Editing a minibinder against a DUF2442 protein

The target, a bacterial DUF2442 domain-containing protein: MSTLTKKPETVFATDVWFADSKLYVRLTEGREIGVPIDWYPRLRDASEEDLNNWRFIGLGQGIHWESLDEDLLVAGFLSA

The starting design, a 78-residue helical minibinder: NMPVDKDERRFLYRLIDRAERLFKEAGFSKKEAKRVIDALRYQLDNEVKEMEQFIAFIDIITWILFYLEEVIKELKAQ

Predicted starting complex, target first:
């Protein structure tokens, strides 16, 4: 288990946006990470209003979409 | 100093549920997974009250999730 000693980074998002069929997050250290929105059917199929109705959880460790009942772990974008 | 709200608690329960599913996919027995998952749920219910504890708990569960994903990746590579 060569990866047992690998610690995931503690990461906080500072921004979330959608462009070019992707979900983007900006991290406190400046990285911007984009993933295909098709990976998240509830986001992909959402109205623009519902898609923009999000808030941070844990000071940016998670993202919560109230109207869509969707939660994403920001650190998960680093392992994709 | 800031209390953990219901959406934040639900977020953590969902992360624990995801870990439980990944334990199964990684090939751990139901008994092995139950021991860890029960401990995580107990900790969430009894020890995570404020934002500082919430942030620390996310780090713990993130470590577990990444560990399980790597185990699954190693299994599929064989």
């Amino acid at each position: 288990m060569s990866t047992l000693t690998k610690k995931p980074e503690t990461v906080f998002a500072t921004d979330v946006w959608f462009a070019d069929s992707k979900l983007y997050v900006r991290l406190t250290e400046g990285r911007e990470i984009g993933v295909p929105i098709d990976w998240y059917p509830r986001l992909r199929d959402a109205s623009e209003e519902d898609l923009n109705n999000w808030r941070f959880i844990g000071l940016g460790q998670g993202i919560h979409w109230e109207s869509l009942d969707e939660d994403l772990l920001v650190a998960g974008f680093l392992s994709a | 100093n800031m209390p953990v709200d219901k959406d934040e608690r639900r977020f953590l329960y969902r992360l624990i549920d995801r870990a439980e599913r990944l334990f199964k996919e990684a090939g751990f027995s139901k008994k092995e997974a139950k021991r860890v998952i029960d401990a995580l749920r107990y900790q969430l219910d009894n020890e995570v009250k404020e934002m500082e504890q919430f942030i620390a708990f996310i780090d713990i569960i993130t470590w577990i999730l990444f560990y399980l994903e790597e185990v699954i990746k190693e299994l599929k590579a064989q």

The site combined the target's N-terminal stretch, its strands around Ile57, Gln61 and Leu73, and the turn at Gly58 and Leu59. The binder faced it with helices 1 and 3. Every structure and outcome here was computed, and none was measured. Each variant was built on the best design so far, the incumbent.

1. The first variant made p.Phe11Met and p.Ile55Val. Binder Phe11 lay against target Ile57, Gly62, Asp71, Leu72 and Leu73, and Ile55 against target Phe12, Leu59 and Gln61. With both in place, predicted binding fell. Val55 kept those contacts, but Met11 lost target Gly62 and Leu72, suggesting that a flexible chain covered this patch less well than a ring.

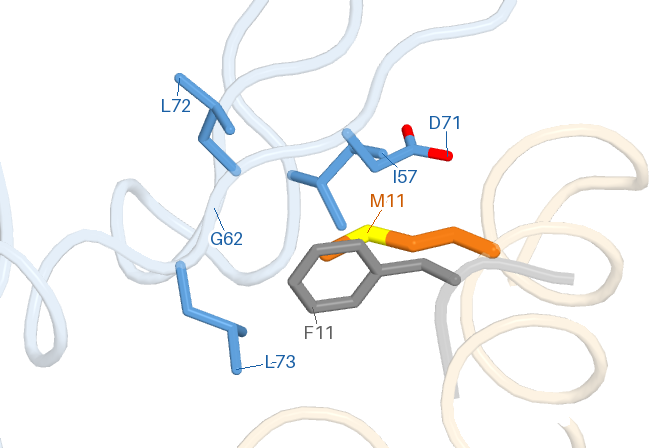
The p.Phe11Met edit near target Ile57 and Leu73, with the old side chain gray, the new one orange and target residues blue. In every panel, a dashed line is a polar contact in that particular model; a bond that most other predictions lack is treated as absent in the text.

2. Next came p.Glu8Leu and p.Ile55Met. Binder Glu8 rested on target Ile57, and Ile55 sat by target Phe12, Leu59 and Gln61. The pair yielded a binder predicted to grip less firmly than the incumbent. No reliable pose emerged to explain why.

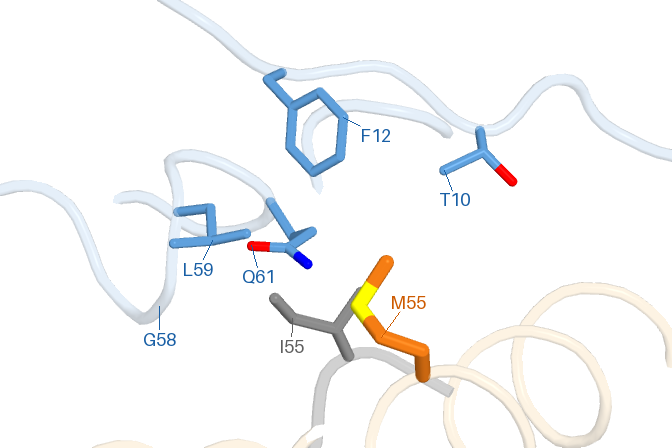
The p.Ile55Met edit near target Phe12, Leu59 and Gln61.

3. This variant tried p.Arg14Tyr and p.Trp63Asp. Binder Arg14 formed salt bridges with target Asp69 and Asp71, while Trp63 covered target Lys7 and Pro8. The predicted call was reduced binding. Tyr14 only grazed target Asp71, and Asp63 kept only target Lys7. Losing either the charge pairing or the ring against proline could have been responsible.

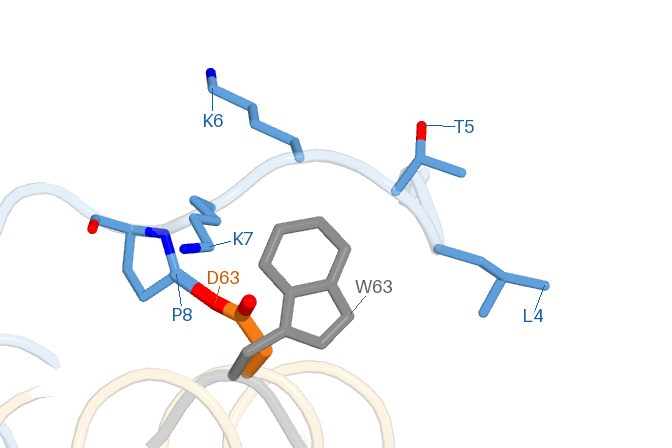
The p.Trp63Asp edit near target Lys7 and Pro8.

4. Three edits came together: p.Arg14Lys, p.Phe66Tyr and p.Glu70Arg. Binder Arg14 paired with target Asp69 and Asp71, Phe66 touched target Pro8, Ala75 and Ser79, and Glu70 brushed target Thr3. Applied to the incumbent, they were roughly neutral for predicted binding and were not kept. Lys14 preserved both salt bridges, so positive charge may have sufficed there. Tyr66 shifted toward target Thr5 and hydrogen-bonded to the Lys6 backbone, while Arg70 found no lasting partner.

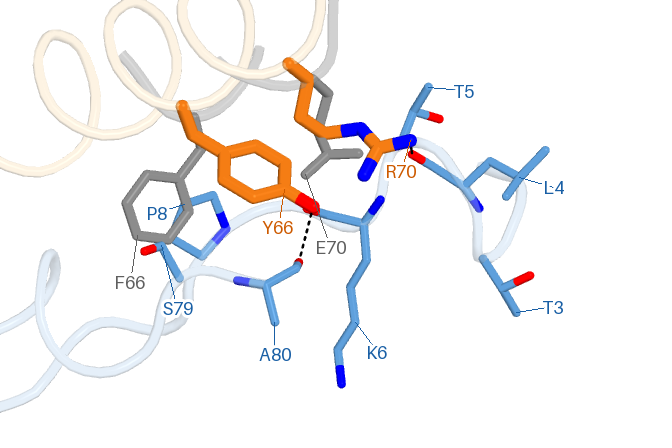
The p.Phe66Tyr and p.Glu70Arg edits near target Thr3, Lys6, Pro8 and Ser79.

5. The edits p.Glu8Gln and p.Phe54Tyr changed two binder residues touching target Ile57, with Phe54 also reaching target Gly58. In the prediction, this was a regression from the incumbent. Both edits were chemically modest, but the pose was too uncertain to offer a reason.

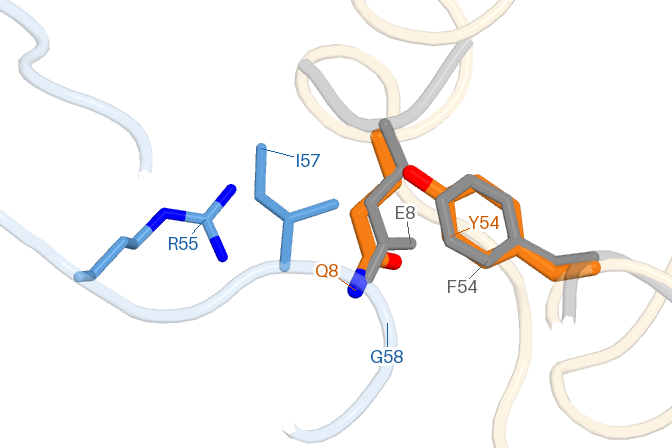
The p.Phe54Tyr and p.Glu8Gln edits near target Arg55, Ile57 and Gly58.

6. Two helix 1 edits followed, p.Asp7Glu and p.Phe11Trp. Binder Asp7 paired with target Arg55 and touched His64, while Phe11 covered the target's Ile57–Leu73 patch. With these in place, modelled binding fell. Glu7 lost its salt bridge yet stayed near the target's like-charged Glu66. Trp11 hydrogen-bonded to target Asp71 but lost Leu72, and binder Arg14 let go of target Asp69. The larger ring may have unsettled its neighbors.

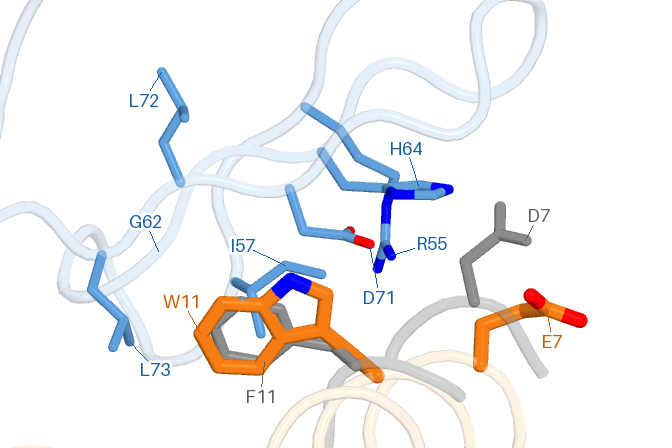
The p.Phe11Trp and p.Asp7Glu edits near target Arg55, Ile57, Asp71 and Leu73.

7. This variant combined p.Asp38Asn, p.Phe54His and p.Ile55Thr. Binder Asp38 had no regular target contact, Phe54 lay on target Ile57 and Gly58, and Ile55 on target Phe12, Leu59 and Gln61. The result was predicted to grip more firmly and became the incumbent. Asn38 stayed clear of the target, and His54 made only light contact. Thr55 settled against target Gly58 and Gln61, and binder Glu8 gained a hydrogen bond to the target's Gly58 backbone. Smaller side chains perhaps let the binder seat better at this turn.

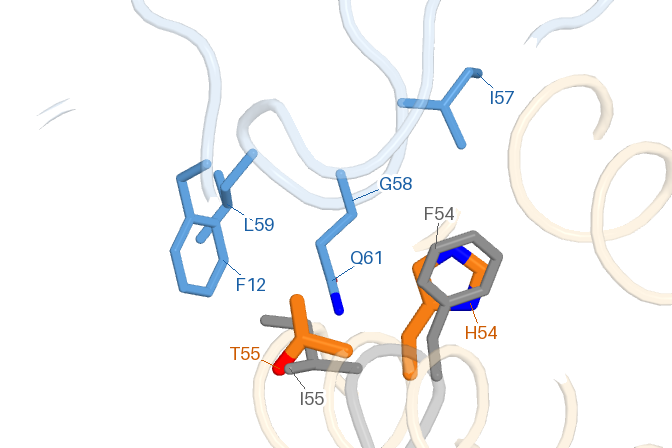
The p.Ile55Thr and p.Phe54His edits near target Ile57, Gly58 and Gln61.

8. Next, p.His54Phe restored the earlier ring alongside p.Asp59Leu. Binder His54 skimmed target Ile57 and Gly58, and Asp59 hydrogen-bonded to target Thr10 and Gln61. The predicted call was enhanced binding, and both edits were carried forward. Phe54 met target Gly58 and Gln61, Leu59 lay on target Pro8 and Glu9, and binder Thr55 gained a hydrogen bond to target Gln61. Nonpolar packing may have outweighed the loss of Asp59's hydrogen bonds and of the salt bridges from binder Asp5 and Glu8 to target Arg55.

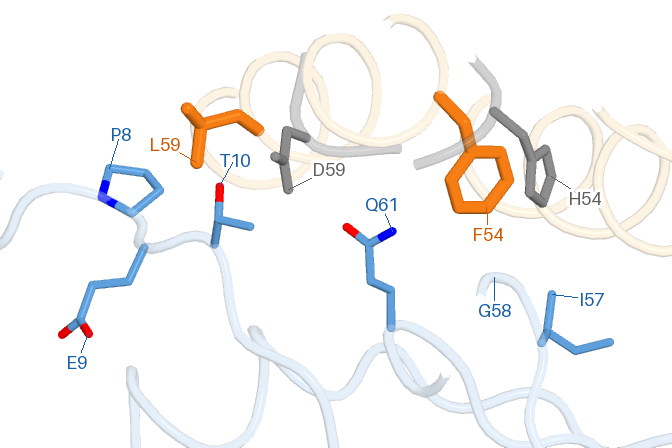
The p.Asp59Leu and p.His54Phe edits near target Pro8, Glu9, Gly58 and Gln61.

9. The edits p.Leu59Phe and p.Tyr67Gln replaced a binder leucine on target Pro8 and Glu9 and a tyrosine just reaching target Leu4. Applied to the incumbent, they strongly disfavored predicted binding. Phe59 moved toward target Lys7, Gln67 touched target Thr5, and binder Thr55 lost target Thr10. The bulkier ring may have displaced helix 3.

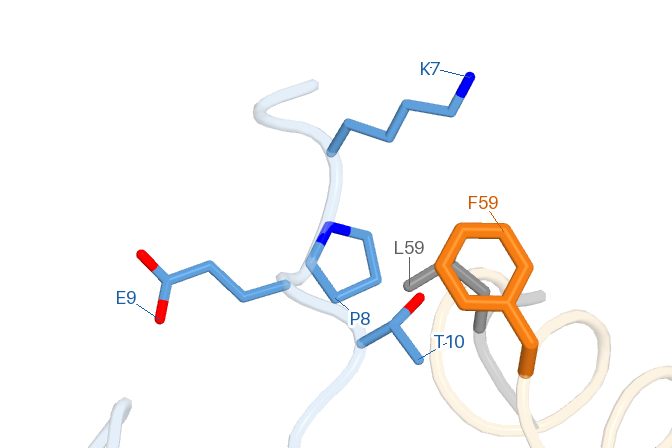
The p.Leu59Phe edit near target Lys7, Pro8, Glu9 and Thr10.

10. Then came p.Arg10Lys and p.Met51Tyr. Binder Arg10 grazed target His64, and Met51 lay on target Gly58 and Leu59. The prediction was a large regression from the incumbent. Lys10 paired with target Asp69, and Tyr51 hydrogen-bonded to the target's Gly58 backbone. However, binder Glu8 lost its own bond to that backbone and Phe11 lost target Leu72, so tyrosine may have crowded the turn.

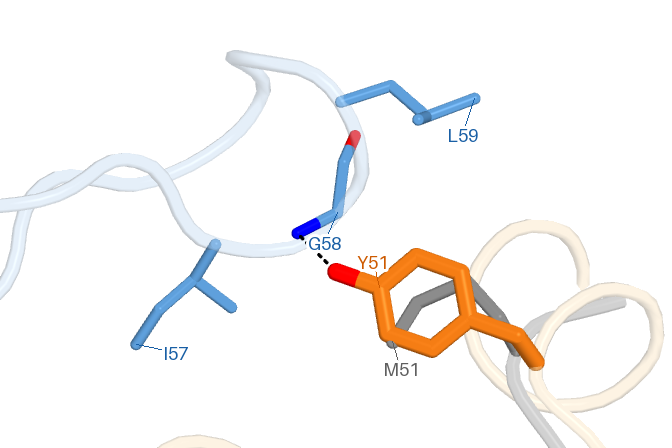
The p.Met51Tyr edit near target Gly58 and Leu59, with the old binder laid onto the new pose.

11. This variant made p.Glu8Gln, p.Phe11Leu and p.Thr55Leu. Binder Glu8 held the target's Gly58 backbone, Phe11 covered its Ile57–Leu73 patch, and Thr55 hydrogen-bonded to its Gln61. With all three in place, predicted binding fell sharply. There was no trustworthy pose to show which change mattered.

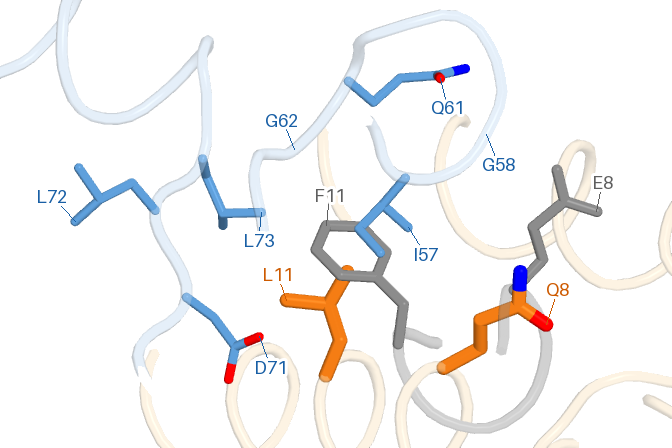
The p.Phe11Leu and p.Glu8Gln edits near target Ile57, Gly58 and Leu73.

12. The edits p.Gln43Arg and p.Leu59Asp changed one binder residue outside the interface and one on target Pro8 and Glu9. They yielded a binder predicted to grip far less firmly. Arg43 remained outside. Asp59 recovered its hydrogen bonds to target Thr10 and Gln61, but binder Glu8 lost target Gly58 and Phe54 lost target Gln61. This supported leucine at 59, although an indirect effect of Arg43 remained possible.

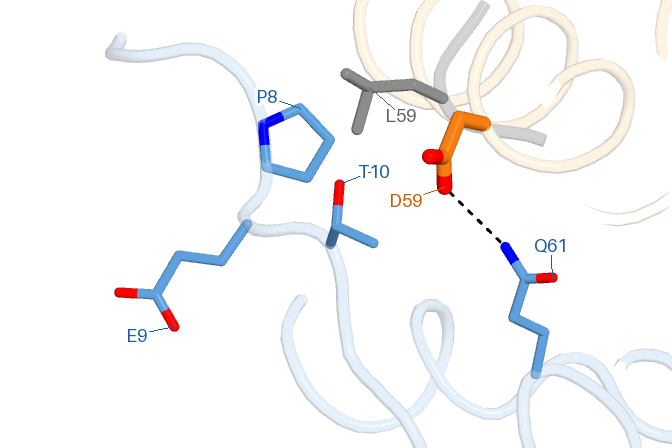
The p.Leu59Asp edit near target Pro8, Glu9, Thr10 and Gln61.

13. This variant tried p.Trp63Tyr and p.Glu70Asp. Binder Trp63 rested on target Leu4 and Pro8, while Glu70 had no consistent partner. The predicted call was enhanced binding, giving a new incumbent. Tyr63 kept both contacts, and Asp70 lightly touched target Leu4 and Thr5. A smaller ring evidently could cover the same residues, but the contacts did little to explain the gain.

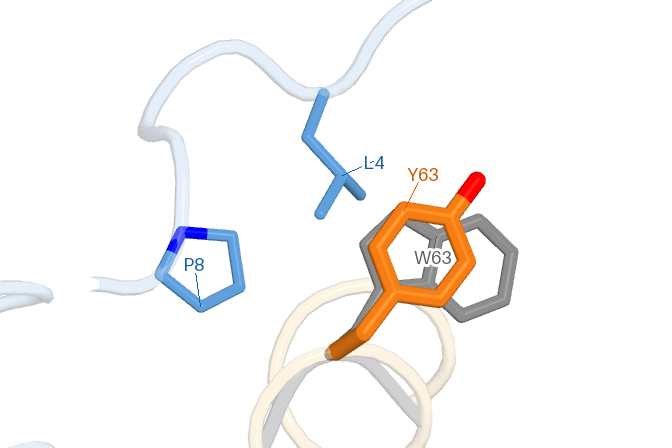
The p.Trp63Tyr edit near target Leu4 and Pro8.

14. Next were p.Phe11Tyr and p.Met51Lys. Binder Phe11 sat on the target's Ile57–Leu73 patch, and Met51 on its Gly58 and Leu59. Applied to the incumbent, the pair strongly disfavored predicted binding. No dependable pose was found. Both edits put polar groups at largely nonpolar contacts, a plausible but unconfirmed cause.

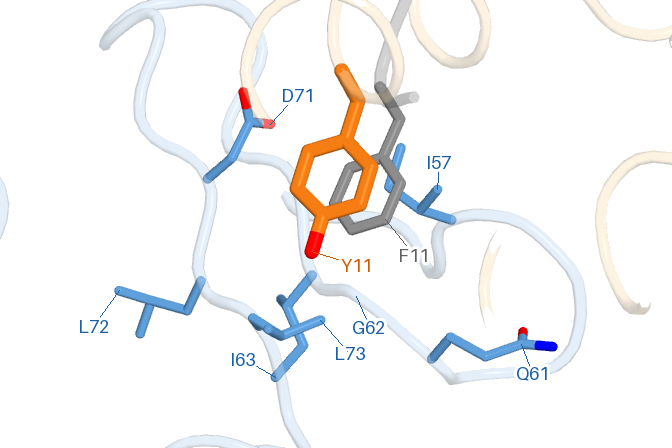
The p.Phe11Tyr edit near target Ile57, Gly62, Leu72 and Leu73.

15. This variant joined p.Glu8Lys, p.Phe11Leu and p.Leu59Ala, at binder residues touching target Gly58, the Ile57–Leu73 patch and Pro8, respectively. It was predicted to be a steep regression from the incumbent. The binder could not be placed with confidence, so the effects of reversing a charge and shrinking two side chains remained unresolved.

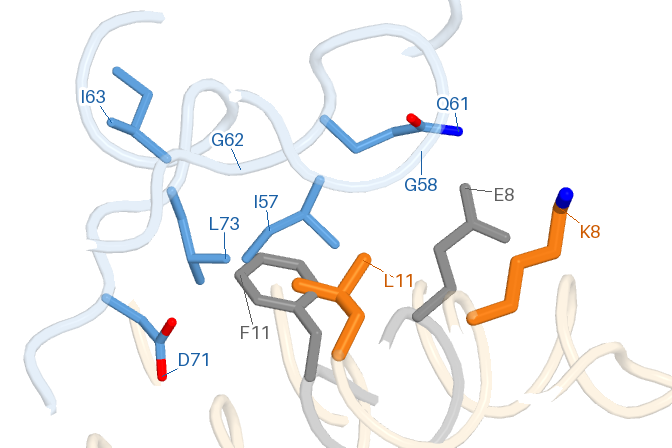
The p.Phe11Leu and p.Glu8Lys edits near target Ile57, Gly58 and Leu73.

16. Here p.Phe11Tyr came with p.Phe54Leu. Binder Phe11 covered the target's Ile57–Leu73 patch, and Phe54 touched its Gly58 and Gln61. With both in place, modelled binding dropped steeply. Tyr11 hydrogen-bonded to the target's Leu72 backbone but lost Leu73, Leu54 lost target Gln61, and binder Glu8 left target Gly58. The new hydrogen bond apparently did not repay the lost contacts.

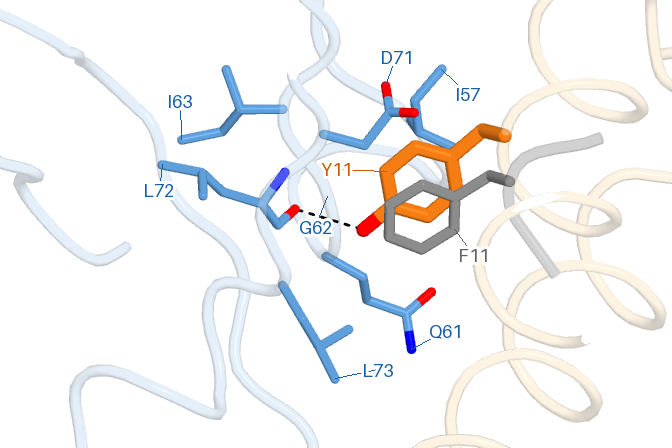
The p.Phe11Tyr edit near target Ile57, Leu72 and Leu73.

17. The edits p.Leu44Val and p.Tyr67Phe changed binder Leu44, away from the interface, and Tyr67, which brushed target Leu4. They yielded a binder predicted to grip more firmly, and both were kept. Neither new residue made lasting target contact, though binder Arg14 gained a hydrogen bond to the target's Asp69 backbone. Any benefit was probably indirect.

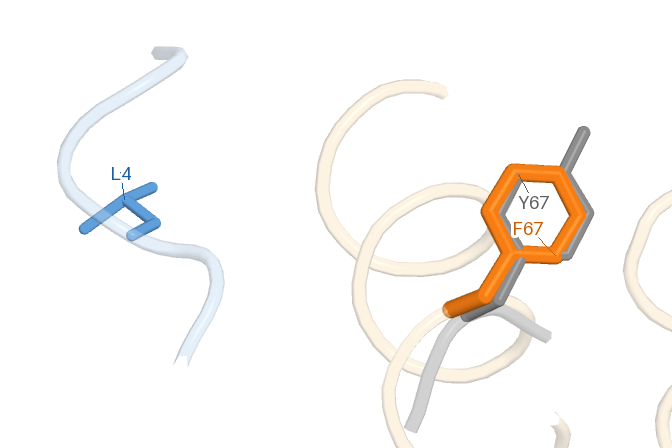
The p.Tyr67Phe edit near target Leu4.

The best design was variant 17, with a confidently modelled interface and predicted binding far better than the start. It carried p.Asp38Asn, p.Leu44Val, p.Ile55Thr, p.Asp59Leu, p.Trp63Tyr, p.Tyr67Phe and p.Glu70Asp.

Its sequence: NMPVDKDERRFLYRLIDRAERLFKEAGFSKKEAKRVINALRYQVDNEVKEMEQFTAFILIITYILFFLEDVIKELKAQ

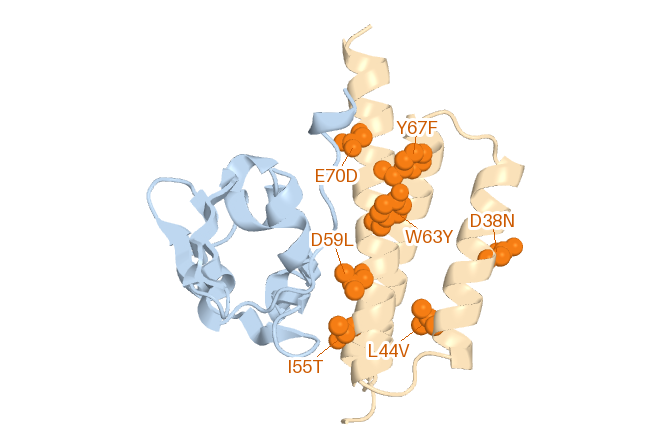
The final complex, with the target pale blue, the binder pale orange and side chains that differ from the start as orange spheres.

What did this target want? Edits always came in groups, so each preference is an inference. On binder helix 1, the predictions favored Phe11 on the target's Ile57–Leu73 patch, Glu8 at the target's Gly58 backbone, and a positive charge at 14, joined by Arg10, facing target Asp69 and Asp71.

On binder helix 3, they favored Met51 and Phe54 at the target's Gly58 turn, a small polar Thr55 beside target Gln61, and a medium-sized nonpolar Leu59 with aromatic rings at 63 and 66 around target Pro8.

The predictions argued against replacing binder Phe11 or Glu8, since every variant that did so lost ground, and against a ring, a charge or a very small side chain at 59. They also gave little reason to chase salt bridges to target Arg55, which returned in several much poorer variants.